# Mutations in a minibinder against a rhodanese domain-containing protein

The target was a rhodanese domain-containing protein from Actinomycetota.

Target sequence: MALGINNSPSIEPEQLEKLIQDGFKLIDVREQDEWNAGHHKSAEHIPMGMITDNMNKFKDSEKYIFVCRSGARSGRVTNFIASQDIESYNLSGGMKELQNFTEKIFNSEGNPGQII

Starting minibinder: MAFFSSEGASRSELRRIIREFERRVRRYRRRRRRRGRRGRRSRRQSLREAAQIFHSFVREYGPLITARNAYGLLSFYFTDDETRQIIAFYEAQ

Modelled complex:
Amino acid sequence: MALGINNSPSIEPEQLEKLIQDGFKLIDVREQDEWNAGHHKSAEHIPMGMITDNMNKFKDSEKYIFVCRSGARSGRVTNFIASQDIESYNLSGGMKELQNFTEKIFNSEGNPGQII
Amino acid sequence: MAFFSSEGASRSELRRIIREFERRVRRYRRRRRRRGRRGRRSRRQSLREAAQIFHSFVREYGPLITARNAYGLLSFYFTDDETRQIIAFYEAQ
């Protein structure tokens, strides 16, 4: 096996809102407590440990953006899903950076959320 | 030496194969936690053990998956640095 493995494809936080409007699906792979504290309004929550149990949710015809706190976990998820020929991108800088570019961060009670 | 498929498995077959790898990684991690020794040398030996797990897995399932599937699976369960070291040990065999 050669070491020709590429870095995960990524997008910058500034691009997120347009890409969501263009039909990209935002998937938050953080743990439940992180999600409950604050997450993007448009995101679907699939913790990283649940990705393999939810493989049937990922369609060849869809485009995905994966996000975690800083980008490390979601980069690994992105590589895994992309290896199956499903168009996917890592959100560079994670929720930590994204919170500086949007007002759409809410907790599970529907109030303004926090990124923890 | 790797004998990967050029076409790979169906999505449902790949899901079953992924679960088998996950099972082996969890067993490896439990054994690693029970050992009382820590340190850089111990970490390197632990990663050689992970490479042996990966080699055994590839020997059994490689014909059913692509090389890209195998890398994606390895990198899902290990950090980028761990993955590079595991691949280095794997290729040295």

All structures and binding effects described here were computed, and none was measured.

1. The first step combined R15Q and R19L in the binder's helix 1 with G72A in helix 3. R15 had grazed target M55 and N56, R19 had formed a salt bridge with target D53, and G72 had just reached target F80. Predicted affinity improved, and the triple mutant became the incumbent. Q15 now packed against target M55, L19 had no steady partner, and A72 lightly touched target N79, F80 and S83, while binder I18 came off target T52. The salt bridge was apparently dispensable. Closer packing at 15 or a helix-favoring alanine at 72 may have helped, but the three mutations could not be separated.

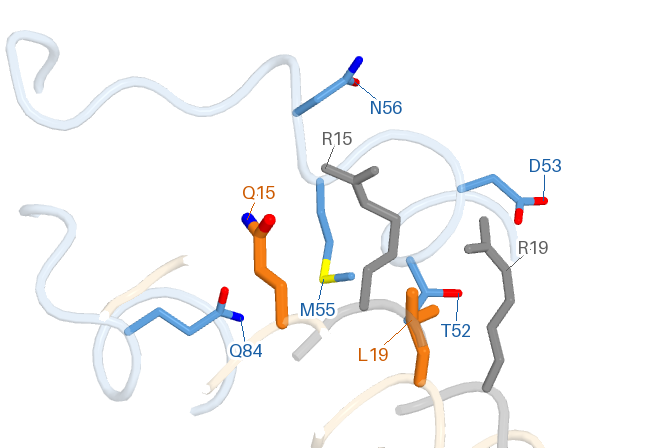
R15Q and R19L near target T52, D53, M55, N56 and Q84, with old side chains gray, new ones orange and target residues blue. Here and below, any dashes link polar atoms that lie close in one sampled model; some don't hold up in repeat predictions, and the text doesn't count them.

2. Next came Q15L with F76L. Q15 had rested on target M55. F76, in helix 3, had sat among target M48, I51, T52, V77 and F80, with a backbone hydrogen bond to target R76. The computed effect on binding was strongly unfavorable, and the incumbent stayed. The variant could not be placed on the target reliably, so there were no new contacts to read. Shrinking an aromatic side chain in such a hydrophobic site was the natural suspect, though Q15L could have contributed.

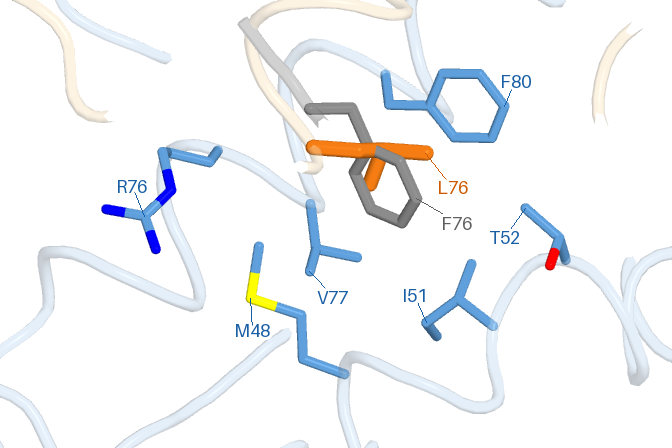
F76L with target M48, I51, T52, R76, V77 and F80.

3. Q15N shortened the amide lying against target M55, and F78V replaced a loop phenylalanine that had brushed target R76. This variant's affinity was estimated to be far below the incumbent's, and it was dropped. No trustworthy binding mode emerged. Asparagine is a poorer helix former than glutamine, and F78 may have supported the binder's own fold, but their modest target contacts did not explain so large a loss.

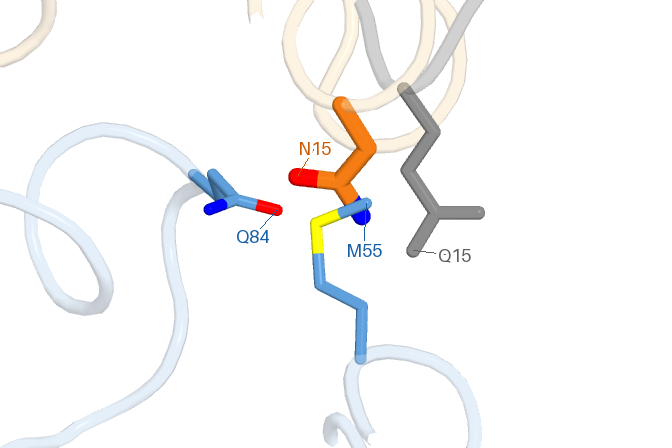
Q15N beside target M55 and Q84, with the variant laid onto the earlier design's pose.

4. L19R and A72G restored two starting residues, and N69Q lengthened an amide in helix 3. L19 had lacked a steady contact, N69 had hydrogen-bonded to the backbone of target S83, and A72 had skimmed target N79, F80 and S83. With these mutations in the incumbent, modelled binding weakened, and none was kept. R19 did not recover its salt bridge, Q69 merely grazed target S83, and G72 kept only a faint contact with target F80, although binder I18 returned to target T52. The lost hydrogen bond and the more flexible glycine were both plausible costs.

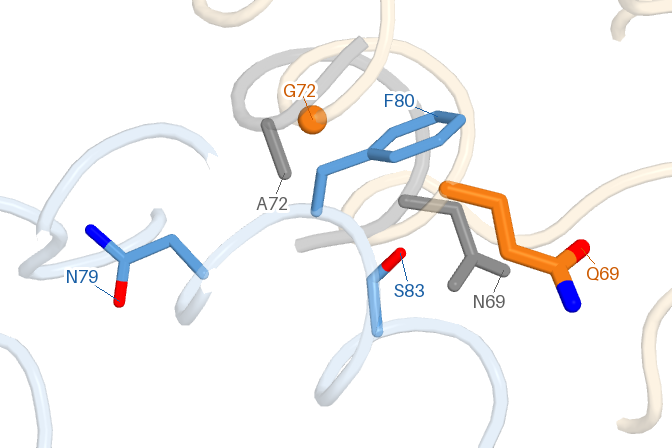
A72G and N69Q with target N79, F80 and S83.

5. This step paired M1G, at a binder terminus with no steady target contact, with F76L, at the ring surrounded by target M48, I51, T52, V77 and F80. Predicted affinity fell sharply, leaving the incumbent in place. Again the complex had no dependable pose. F76L was the mutation shared with step 2, and its companion this time lay outside the interface, which strengthened the suspicion that the ring mattered.

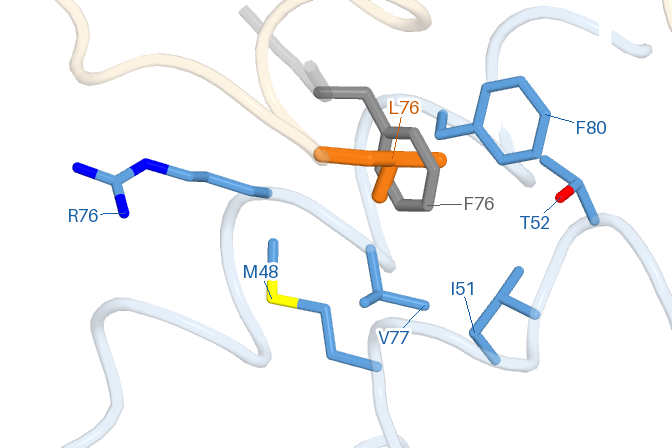
F76L among target M48, I51, T52, R76, V77 and F80.

6. S56D changed a helix 2 residue with no steady hold on the target, and I87Q changed a helix 4 residue that had packed against target L3. The effect on binding was computed to be favorable, and both mutations entered the incumbent. D56 still had no partner, Q87 lightly touched target A2 and L3, and a salt bridge appeared between binder D80 and target R76. A small resettling of helix 4 might account for the gain, though neither mutation was tested alone.

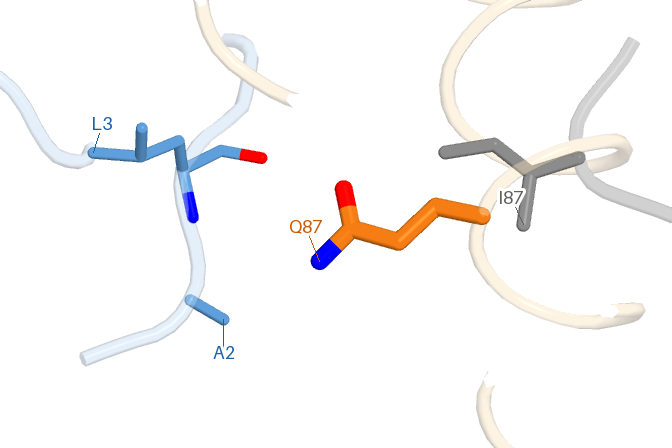
I87Q near target A2 and L3, with the old binder laid onto the new pose.

7. Y77F removed the hydroxyl from a helix 3 tyrosine that had hydrogen-bonded to target T52. The variant's estimated affinity exceeded the incumbent's, and it took over. F77 made only glancing contact with target T52, while binder Q15 gained a hydrogen bond to target Q84. A hydroxyl must shed water to enter an interface, and this one's hydrogen bond may not have repaid that cost.

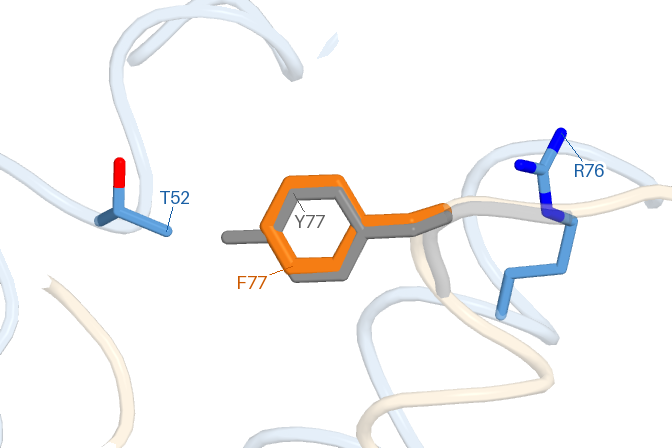
Y77F with target T52 and R76.

8. A72Q and F77R put long polar side chains into helix 3. A72 had been in light contact with target N79, F80 and S83, and F77 with target T52. When both were introduced, predicted binding weakened drastically, and the pair was discarded. The binder's placement was too uncertain to assign contacts. Glutamine may have crowded a space suited to a small residue, or arginine may have brought charge too near the hydrophobic patch.

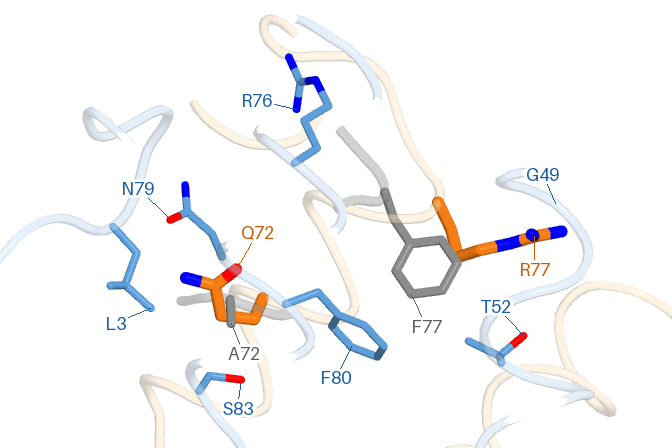
A72Q and F77R with target residues including T52, R76, N79, F80 and S83.

9. E22D shortened a helix 1 glutamate that had packed against and hydrogen-bonded to target T52, close to the like charge of target D53. Computed affinity was essentially unchanged, so the incumbent kept E22. Aspartate preserved the same relationships. Elsewhere, binder R26 gained a salt bridge with target D53, while binder I18 and L19 lost packing on target M55 and binder S75 left target I5. Those gains and losses may have roughly cancelled.

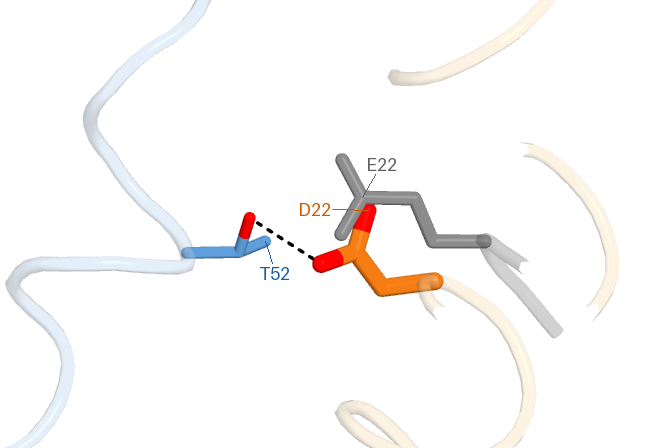
E22D beside target T52.

10. E22S cut the same glutamate back further, removing both bulk against target T52 and the charge near target D53. The predicted effect on binding was unfavorable, and E22 stayed. Serine still hydrogen-bonded to target T52 but no longer packed against it. Along the binder's helix 1, Q15 traded its bond to target Q84 for one to the backbone of target M55, I18 lost target Q84 and gained target T52, L19 left target M55, and R26 paired with target D53. Since aspartate had kept the packing and been tolerated, that packing seemed to matter more than relief of the charge repulsion.

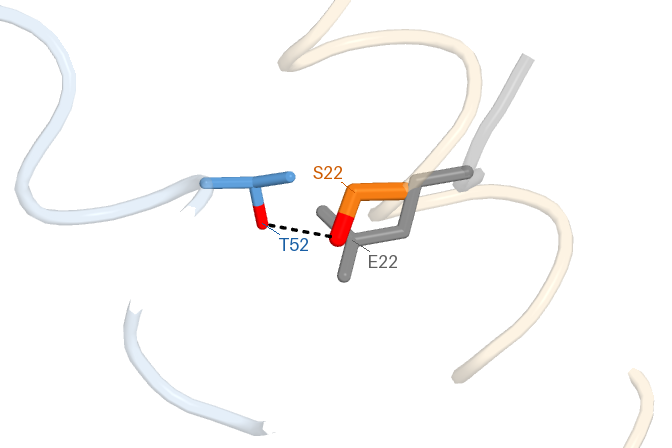
E22S beside target T52.

11. F76L was now made alone, in an incumbent whose ring lay against target M48, I51, V77 and F80. Affinity was estimated to be far lower than the incumbent's, and phenylalanine was retained. L76 still reached target M48, V77 and F80 and made a backbone hydrogen bond to target R76, but it missed target I51. Helix 1 loosened too, with binder R11, Q15 and I18 losing contacts to target I86, Q84 and M55, respectively. Leucine was hydrophobic but probably too small to fill the site, which could also account for steps 2 and 5.

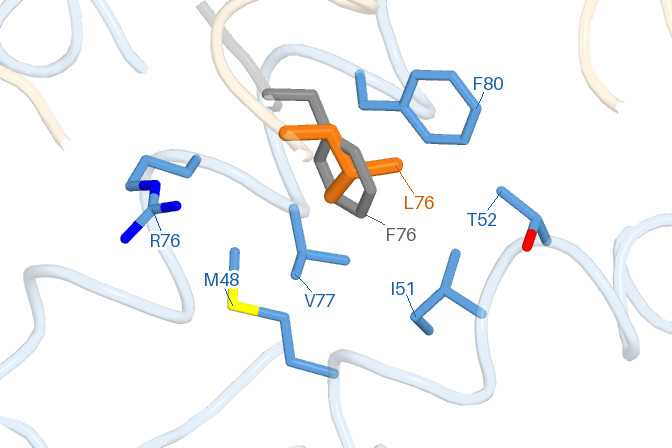
F76L against target M48, I51, T52, R76, V77 and F80.

12. R11M replaced a helix 1 arginine that had hydrogen-bonded to the backbone of target M55 and F58 and leaned on target I86. In the incumbent this mutation weakened modelled binding, and it was not carried forward. Methionine packed against target D60 and I86 without those hydrogen bonds, and binder Q15 lost its bond to target Q84. New contacts from binder Y71 to target L3 and from the binder's F78 backbone to target R76 evidently did not compensate. Backbone carbonyls need donors, so this site probably favored arginine for its guanidinium as well as its length.

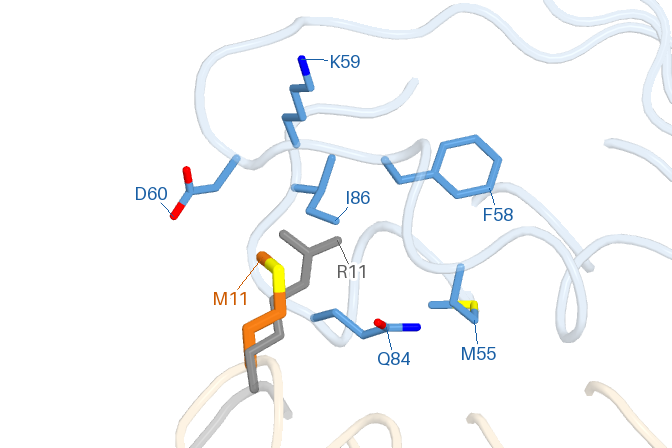
R11M with target M55, F58, K59, D60, Q84 and I86.

13. Q15D placed a short acid where glutamine had packed against target M55 and hydrogen-bonded to target Q84. Predicted affinity was reduced, and the incumbent stood. D15 only just reached either residue. The simplest reading was that this position needed a longer side chain, with aspartate's low helix propensity perhaps adding to the cost.

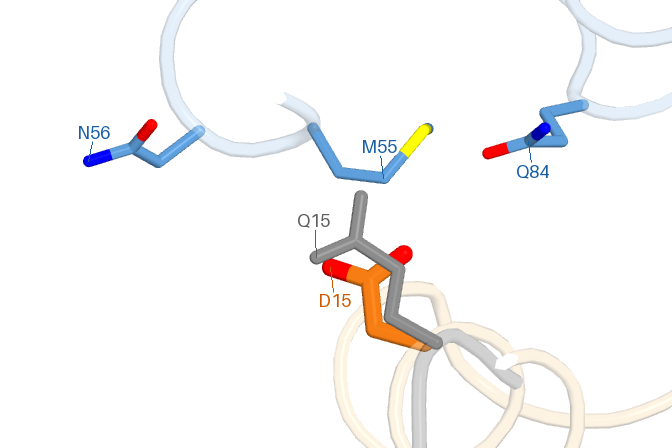
Q15D near target M55, N56 and Q84.

14. R68H changed a helix 3 arginine that had hydrogen-bonded to the backbone of target A82, lain against target S83 and formed a salt bridge with target D85. The calculated effect on binding was unfavorable, so R68 remained. Histidine packed against target L3 and S83 but made neither polar interaction, and binder S75 came away from target I5. A shorter, mostly neutral ring presumably could not supply arginine's reach or charge.

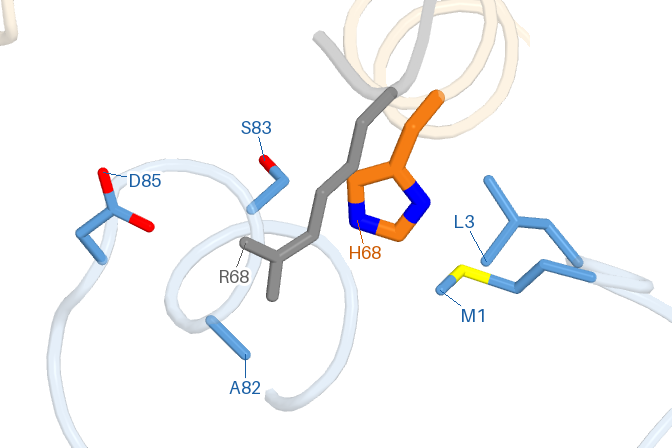
R68H with target M1, L3, A82, S83 and D85.

15. L19F, N69Q and F76Y came together. By now L19 lay against target T52 and M55, while N69 bonded to the backbone of target S83 and F76 sat among target M48, I51, V77 and F80. The variant's expected affinity was far below the incumbent's, and it was set aside. F19 had no steady contact, and Q69 again lost the hydrogen bond. Y76 kept the ring's packing partners and added a hydrogen bond to the backbone of target M48. Binder Q15 lost its bond to target Q84, and binder R68 its packing on target S83. Burying a hydroxyl may have been costly, but the losses at 19 and 69 made it impossible to blame tyrosine alone.

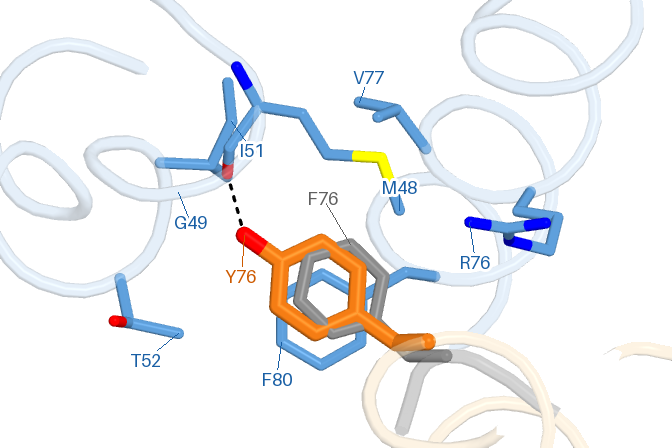
F76Y with target M48, G49, I51, T52, R76, V77 and F80.

16. F76H was combined with D80N and R84F in helix 4. F76 had occupied the hydrophobic site, D80 no longer had a steady target contact, and R84 had brushed target L3. With all three introduced, predicted binding was greatly weakened, and the incumbent was unchanged. No reliable arrangement of the complex was found. A smaller, polar imidazole would suit that site poorly, in keeping with the earlier results at 76, although the helix 4 mutations may have shared the responsibility.

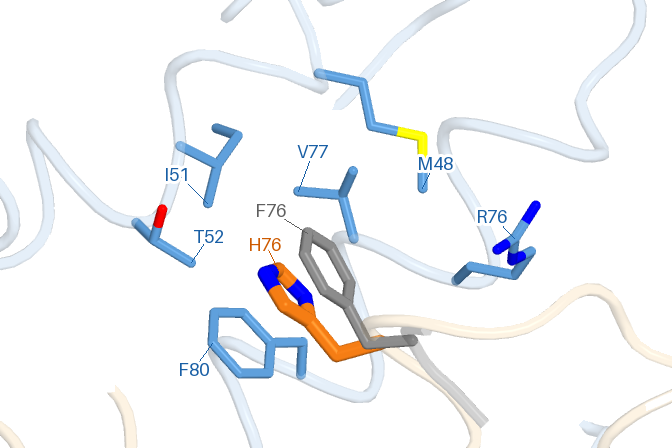
F76H among target M48, I51, T52, R76, V77 and F80, with the variant laid onto the earlier design's pose.

17. Q15R restored the starting arginine, alongside T79L in the binder's loop and D80P at the start of helix 4. Q15 had contacted target M55 and Q84, whereas neither T79 nor D80 had a steady partner. Computed affinity improved, and this variant became the incumbent. R15 kept the packing on target M55 without the bond to target Q84, L79 grazed target R76, and P80 made no lasting contact. Binder R11 exchanged a hydrogen bond to the backbone of target F58 for one to that of target Q84, binder Y71 gained target L3, and binder S75 lost target I5. Proline often suits a helix's first turn and may have steadied this junction, but no single mutation could be credited.

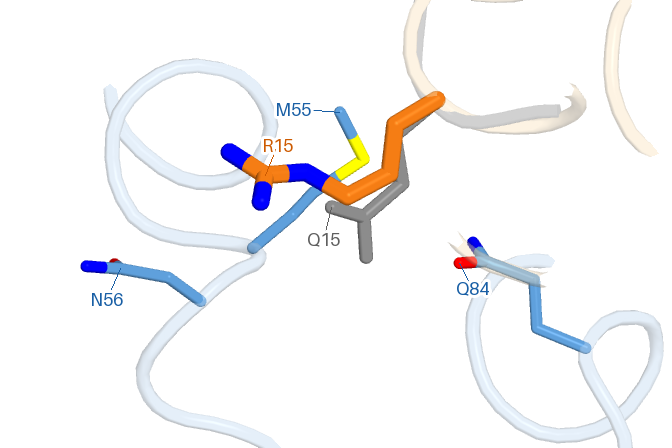
Q15R near target M55, N56 and Q84.

18. E7R reversed the charge of a binder loop residue that had no steady contact with the target. Its predicted effect on binding was negligible, and the incumbent kept E7. R7 found no partner either, although binder R11 gained packing on target D60 and the binder's F78 backbone bonded to target R76. The position probably lay too far from the target for its charge to matter.

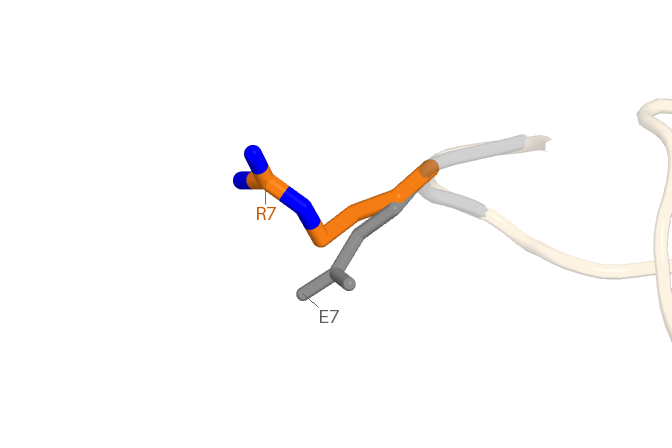
E7R, with no target residue close enough to be drawn.

19. L79V shortened the binder loop leucine that had lightly touched target R76. The variant's affinity was estimated to be close to the incumbent's, and L79 was retained. Valine made the same marginal contact, suggesting that the exact shape of this aliphatic side chain mattered little.

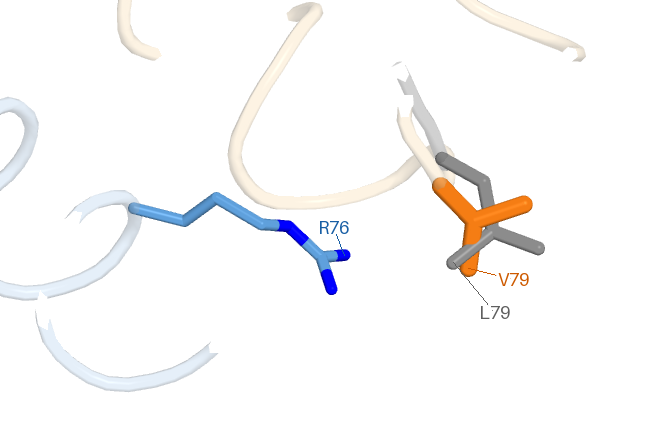
L79V beside target R76.

The best design was the incumbent from step 17, which was predicted to bind far better than the starting design and had a confidently modelled interface. It carried R19L, S56D, G72A, Y77F, T79L, D80P and I87Q, with position 15 back at arginine.

Final sequence: MAFFSSEGASRSELRRIILEFERRVRRYRRRRRRRGRRGRRSRRQSLREAAQIFHDFVREYGPLITARNAYALLSFFFLPDETRQIQAFYEAQ

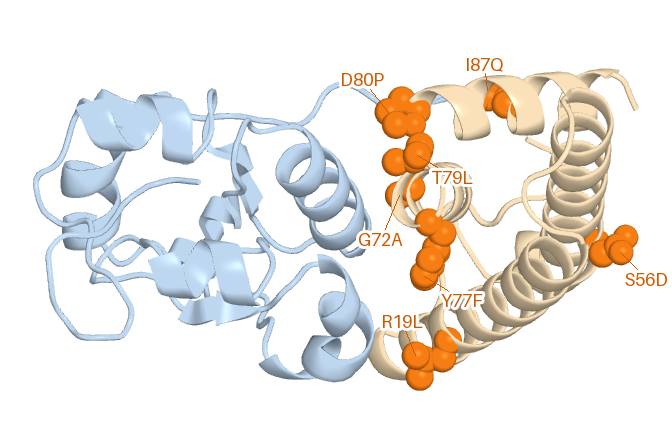
The whole final complex, with the target pale blue, the binder pale orange and the side chains that differ from the start as orange spheres.

The predictions favored a binder that laid helices 1 and 3 across a hydrophobic patch on the target and secured its edges with hydrogen bonds, several to the target's backbone. The clearest preference was for phenylalanine at binder position 76, against target M48, I51, V77 and F80. Around it, binder L73 and I18 covered target F80, binder R15, I18 and L19 covered target M55, binder L14 met target Q84, and binder Y71 lay on target L3 and I5.

At the edges, the predictions favored arginine at binder position 11, which in the final model engaged target D60, I86 and the backbone of Q84, and at 68, which reached the backbone of target A82. Asparagine at 69 bonded to the backbone of target S83 where glutamine did not. Position 22 accepted glutamate or aspartate, both able to pack on target T52, and position 15 accepted a long glutamine or arginine. Phenylalanine was preferred to tyrosine at 77, and alanine at 72 was carried in every improved design. Loop positions 7 and 79 tolerated the changes made there.

The predictions disfavored leucine at binder position 76 most clearly, and also methionine at 11, aspartate at 15, serine at 22 and histidine at 68. Tyrosine or histidine at 76, glutamine at 69 or 72, arginine at 77 and valine at 78 appeared only in unfavorable combinations, so the case for avoiding each was less direct.